User: The target is structural protein P5 from Porphyromonas, possibly one domain of it: MMTPLGLRRNNPGNLRYSPRNQWRGSTYRSGAFEQFSTMAYGYRALLITLRTYMQKYRLTTVGDLVTRWAPPEDHNDTEAYVCFVERKTGFHRWQELRCDKPTLIALASAISHQENGVPAVLSEVEEGWKLI

The starting binder is a nanobody, numbered sequentially rather than by an antibody scheme: QVQLQESGGGLVQAGGSLRLSCAASGSILSKYINGWYRQAPGKQRELVAVIEKPETYYADSVKGRFTISRDNAKNTVYLQMDSLRPEDTAVYYCNAKNPSDPLIQYWGQGTQVTVSS

Where is the site?

Advisor: It spans target Y57, D64, T67 and R68 in helices, and R58, L59, T60, T61, P72, H92, W94, Q95 and E96 in loops. All structures and binding effects here are predictions, not experimental findings.

User: The first trial mutates the binder with I33L+E52D+D101S. E52 in CDR2 rests on target W94, I33 in CDR1 grazes it, and D101 in CDR3 grazes target T67. Is binding predicted to weaken?

Advisor: Yes. No reliable pose emerges, so contacts cannot explain why. The starting design stays.

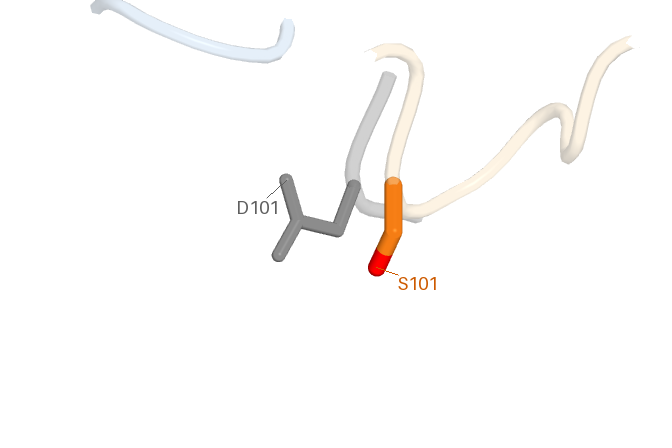
D101S, with no target residue near enough to draw; close-ups show old side chains gray, new ones orange and target residues blue. Dashes in these pictures mark polar contacts in a single prediction; the discussion ignores those that don't recur across predictions.

User: Consider I33Q+Y57N+D101N. Binder Y57 in CDR2 lies against target H92, W94 and Q95. Does predicted binding rise, fall or hold?

Advisor: It falls, and placement is uncertain. Asparagine may be too small to replace the ring.

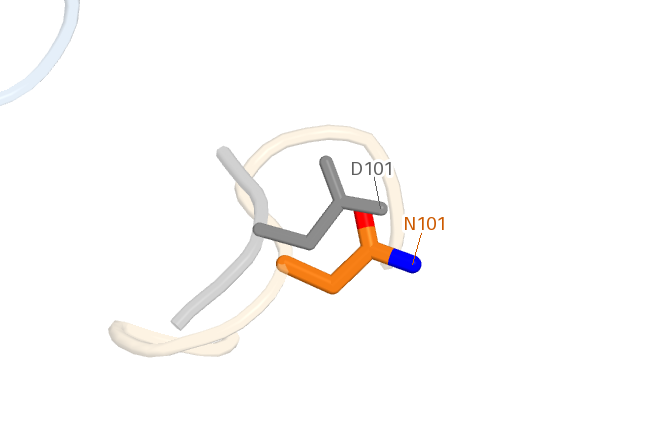
D101N, overlaid on the earlier pose, with no target residue nearby.

User: Binder L103 in CDR3 sits against target Y57, L59 and R68. Is I33V+D101E+L103F predicted to bind worse than the starting design?

Advisor: Yes, worse, with no dependable pose. Phenylalanine might crowd that patch, but it is not tested alone.

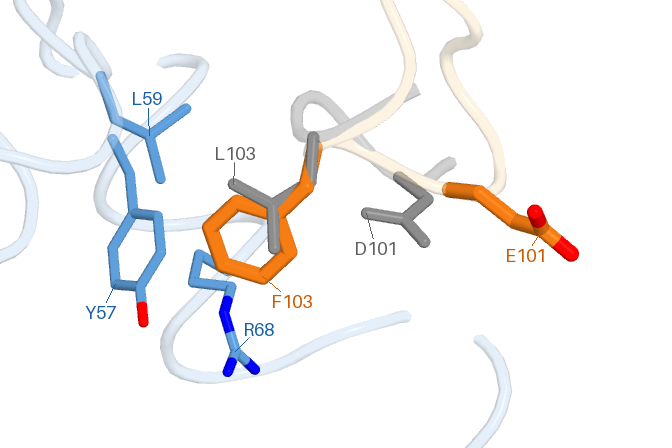
L103F and D101E on the earlier pose, with target Y57, L59 and R68.

User: Binder I28 in CDR1 makes no lasting target contact. Weaker or stronger in the model: I28P?

Advisor: Stronger, making it the best design so far. P28 makes no lasting contact either, so contacts don't explain the gain. Proline may stiffen the loop.

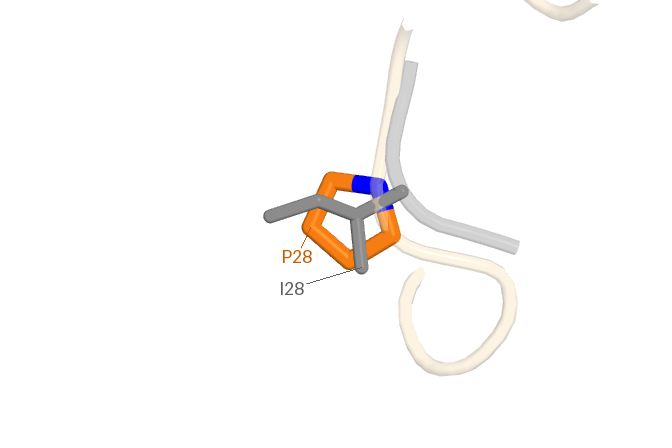
I28P, with no target residue nearby.

User: Keeping P28, try Y57F+S100I+P102M. In CDR3, S100 touches target P72, and P102 nestles against target L59, D64 and T67. Does predicted binding weaken?

Advisor: Yes, sharply, and the pose is unresolved. Losing proline could loosen CDR3, though the other mutations may contribute.

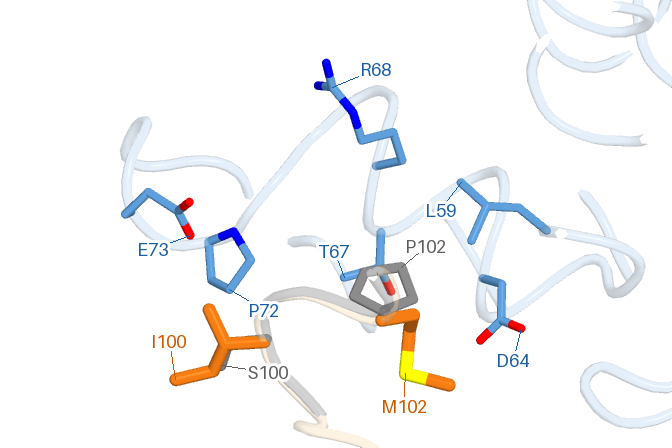
P102M and S100I on the earlier pose, with target L59, D64, T67, R68, P72 and E73.

User: Consider Y57R+S100R+L103H, replacing contacts with the target's W94, P72 and L59 patches. Does it raise, lower or preserve predicted binding?

Advisor: It lowers it greatly, leaving no convincing pose. These polar side chains may suit the largely nonpolar contacts poorly.

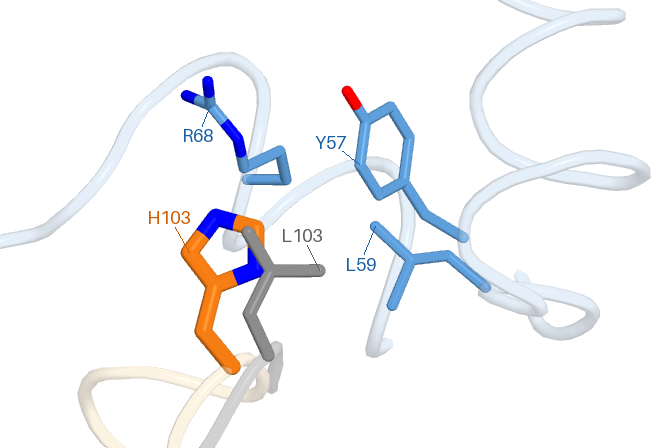
L103H on the earlier pose, with target Y57, L59 and R68.

User: Y57N+S100V+D101I changes residues beside target W94, P72 and T67. Is it predicted to bind worse than the best design so far?

Advisor: Yes, far worse, and it cannot be placed reliably. Added hydrophobicity in CDR3 apparently does not offset the missing ring.

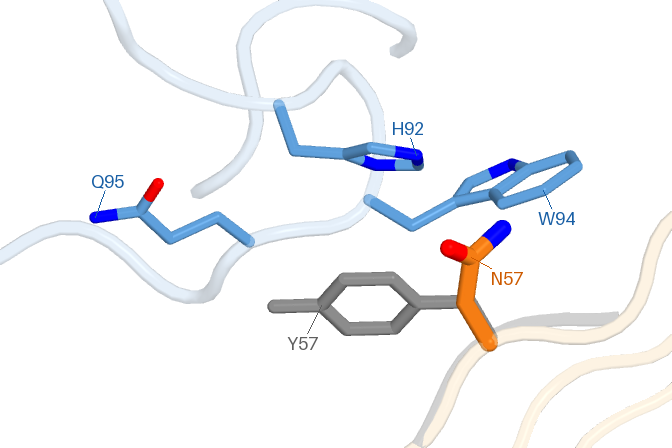
Y57N on the earlier pose, with target H92, W94 and Q95.

User: In CDR3, K97 forms a salt bridge with target D64, and P99 brushes target T67. Weaker or stronger in the model: Y57L+K97R+P99Y?

Advisor: Much weaker, with no settled pose. Arginine keeps the charge, so altered shape at any of these positions may be responsible.

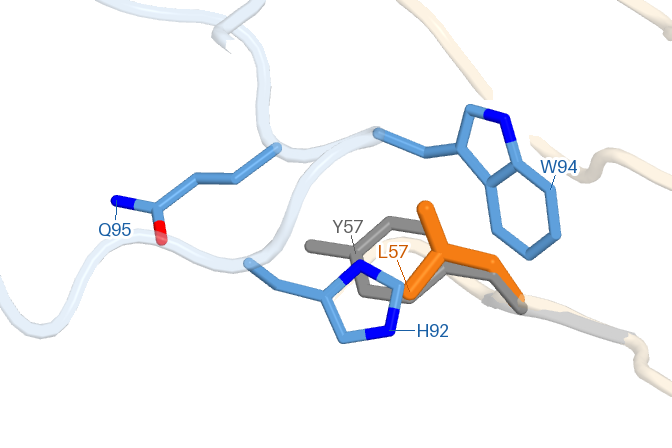
Y57L on the earlier pose, with target H92, W94 and Q95.

User: Y57D+S100Y+D101Y removes the ring beside target W94 and adds rings near target P72 and T67. Does predicted binding weaken?

Advisor: Yes, greatly, again without a trustworthy pose. Every variant replacing binder Y57 has lost, which suggests it matters, although other mutations always accompany it.

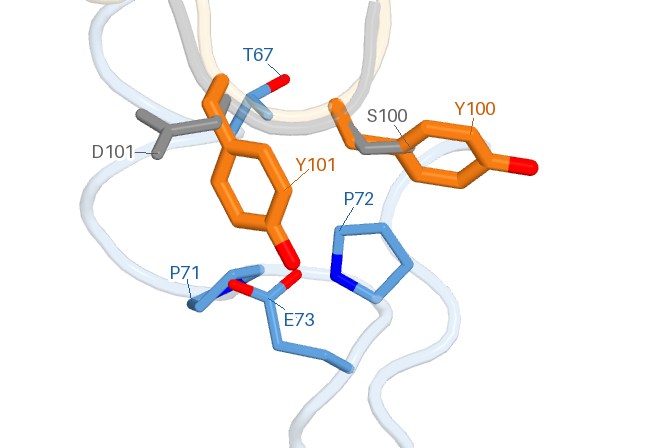
S100Y and D101Y on the earlier pose, with target T67, P71, P72 and E73.

User: Consider E52R+N98D+S100T. E52 touches target W94, S100 touches target P72, and N98 in CDR3 has no stable contact. Does predicted binding rise, fall or hold?

Advisor: It rises greatly, and all three mutations carry forward. R52 lies on target W94, T100 stays on target P72, and D98 has no stable contact. Binder L47 now meets target E96. Arginine may suit tryptophan's electron-rich face better than glutamate does, but no single mutation can take the credit.

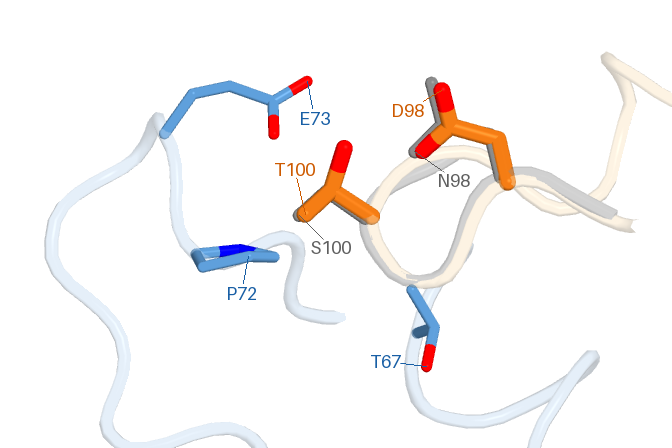
S100T and N98D, with target T67, P72 and E73.

User: Now R52 touches target W94, T100 target P72, and L103 target Y57 and L59. Is R52Y+T100K+L103V predicted to bind worse than the best design so far?

Advisor: No, better, so it takes over. Y52 rests on target W94, K100 only skims target T67 and P72, and V103 contacts target Y57, L59 and R68. Binder Q105 gains hydrogen bonds to the backbone of target Y57 and R58. The smaller valine may let CDR3 settle closer, though its effect is not isolated.

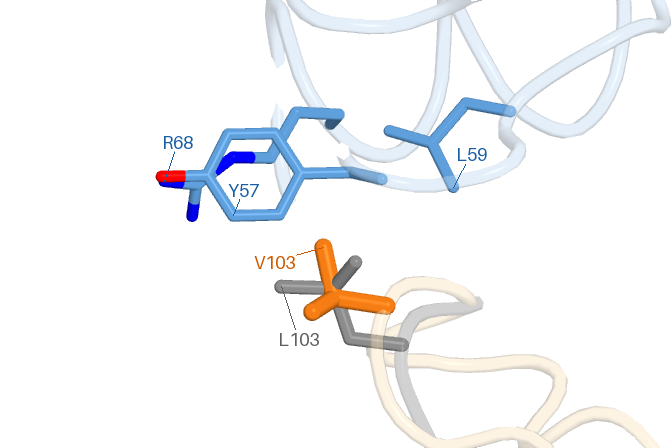
L103V, with target Y57, L59 and R68.

User: Binder V50, E55 and Y57 in CDR2 all touch target W94. Weaker or stronger in the model: V50W+E55R+Y57L?

Advisor: Much weaker, with no credible pose. Adding bulk at 50 while removing the ring at 57 may spoil the fit around that tryptophan.

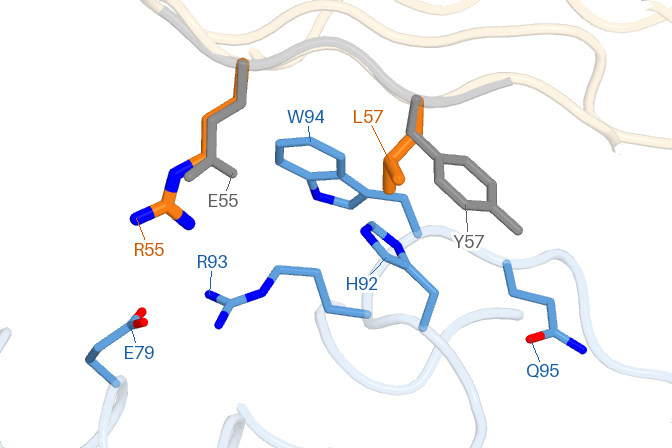
Y57L and E55R on the earlier pose, with target E79, H92, R93, W94 and Q95.

User: Binder Y52 rests on target W94. Does Y52D alone weaken predicted binding?

Advisor: Yes, greatly. D52 still touches target W94, and binder L47 joins it. However, binder Y57 loses target Q95, and Q105 loses its bond to the target Y57 backbone. A short, charged side chain probably covers the tryptophan poorly.

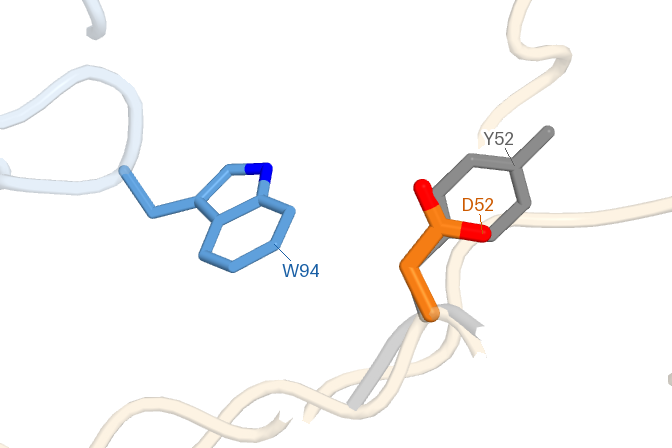
Y52D, with target W94.

User: Consider Y52R, restoring the earlier residue against target W94. Does it raise, lower or preserve predicted binding?

Advisor: It lowers it, though less than aspartate. R52 keeps the contact, but a ring seems the better partner. This reversal shows that tyrosine itself helps in the model.

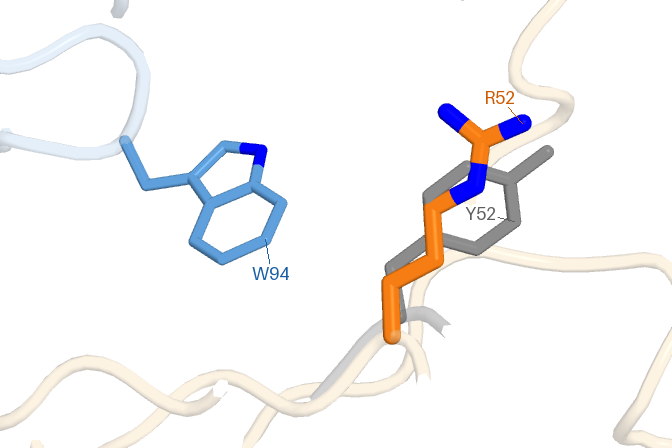
Y52R, with target W94.

User: V103 contacts target Y57, L59 and R68. Is V103E predicted to bind worse than the best design so far?

Advisor: Yes, worse. E103 still touches target Y57 and L59 and forms a salt bridge with target R68, but binder Q105 loses its backbone hydrogen bonds. The charge pair probably cannot repay that loss and the cost of shedding water from glutamate.

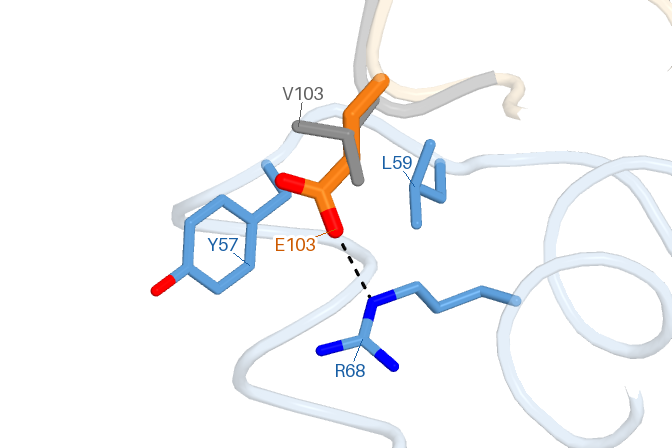
V103E, with target Y57, L59 and R68.

User: D101 grazes target T67, P102 sits on target L59, D64 and T67, and Q105 bonds to the target backbone. Weaker or stronger in the model: D101S+P102L+Q105D?

Advisor: Far weaker, with placement uncertain. Leucine may disturb the loop's shape, and aspartate is shorter than glutamine and lacks its hydrogen-bond donor.

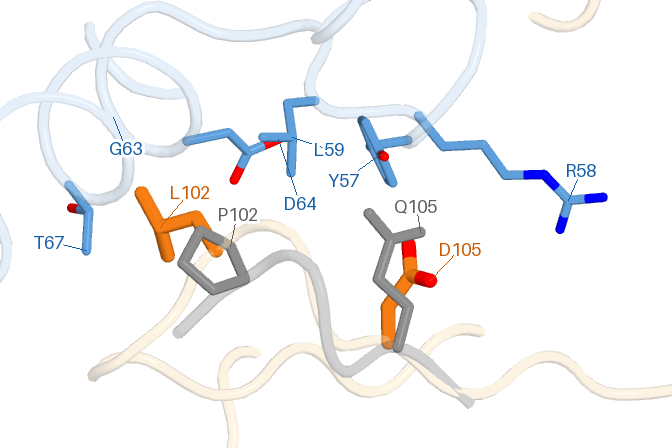
P102L and Q105D on the earlier pose, with target Y57, R58, L59, G63, D64 and T67.

User: Y52L replaces the ring against target W94 with a branched hydrocarbon. Does predicted binding weaken?

Advisor: Yes. L52 keeps that contact, and binder Q44 gains a hydrogen bond to target R98. Since tyrosine beats leucine, arginine and aspartate, its broad aromatic face probably matters beyond hydrophobicity alone.

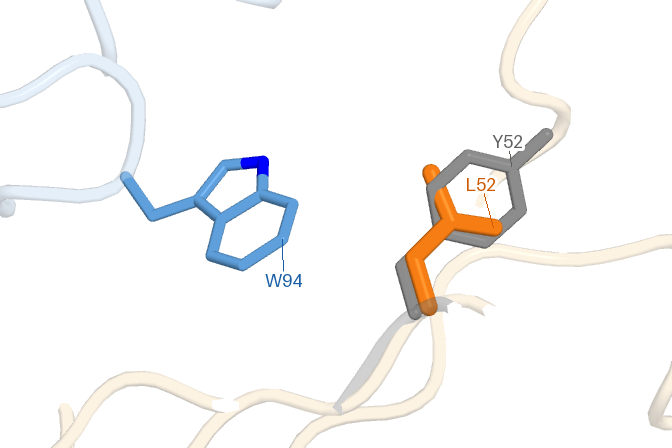
Y52L, with target W94.

User: Which design is best overall?

Advisor: The one carrying I28P+E52Y+N98D+S100K+L103V: QVQLQESGGGLVQAGGSLRLSCAASGSPLSKYINGWYRQAPGKQRELVAVIYKPETYYADSVKGRFTISRDNAKNTVYLQMDSLRPEDTAVYYCNAKDPKDPVIQYWGQGTQVTVSS

It is predicted to bind far better than the starting design, with moderate confidence in the modelled interface.

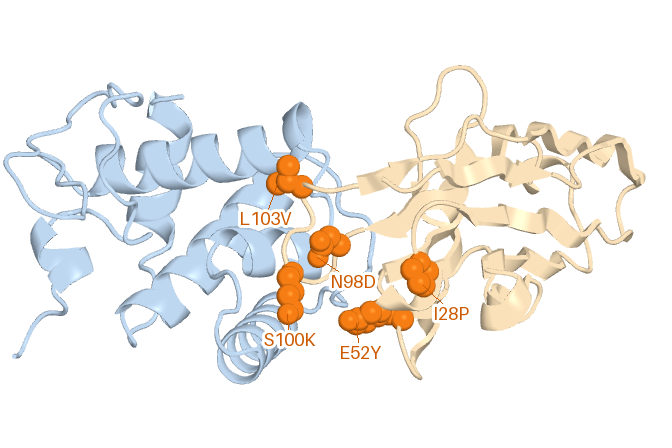
The final complex, with the target pale blue, the binder pale orange and side chains differing from the start as orange spheres.

User: What does this target want from a binder?

Advisor: The predictions favor covering two patches. Around target W94 sit binder V50, Y52, E55 and Y57, the last also reaching target H92 and Q95. Tyrosine at 52 has the most direct support, while the evidence for tyrosine at 57 comes only from combined mutations.

At the other patch, the favored CDR3 has a positive K97 paired with target D64, a rigid P102 against target L59, D64 and T67, and a small nonpolar V103 against target Y57, L59 and R68. Binder Q105 supplies an amide for the target backbone. Away from the contacts, proline at binder 28 also helps.

The predictions argue against acidic residues at binder 52 or 103, even when a salt bridge forms, and less directly against replacing binder Y57 or P102. Framework R45 remains near the like-charged target R58, a possible repulsion that no trial tests.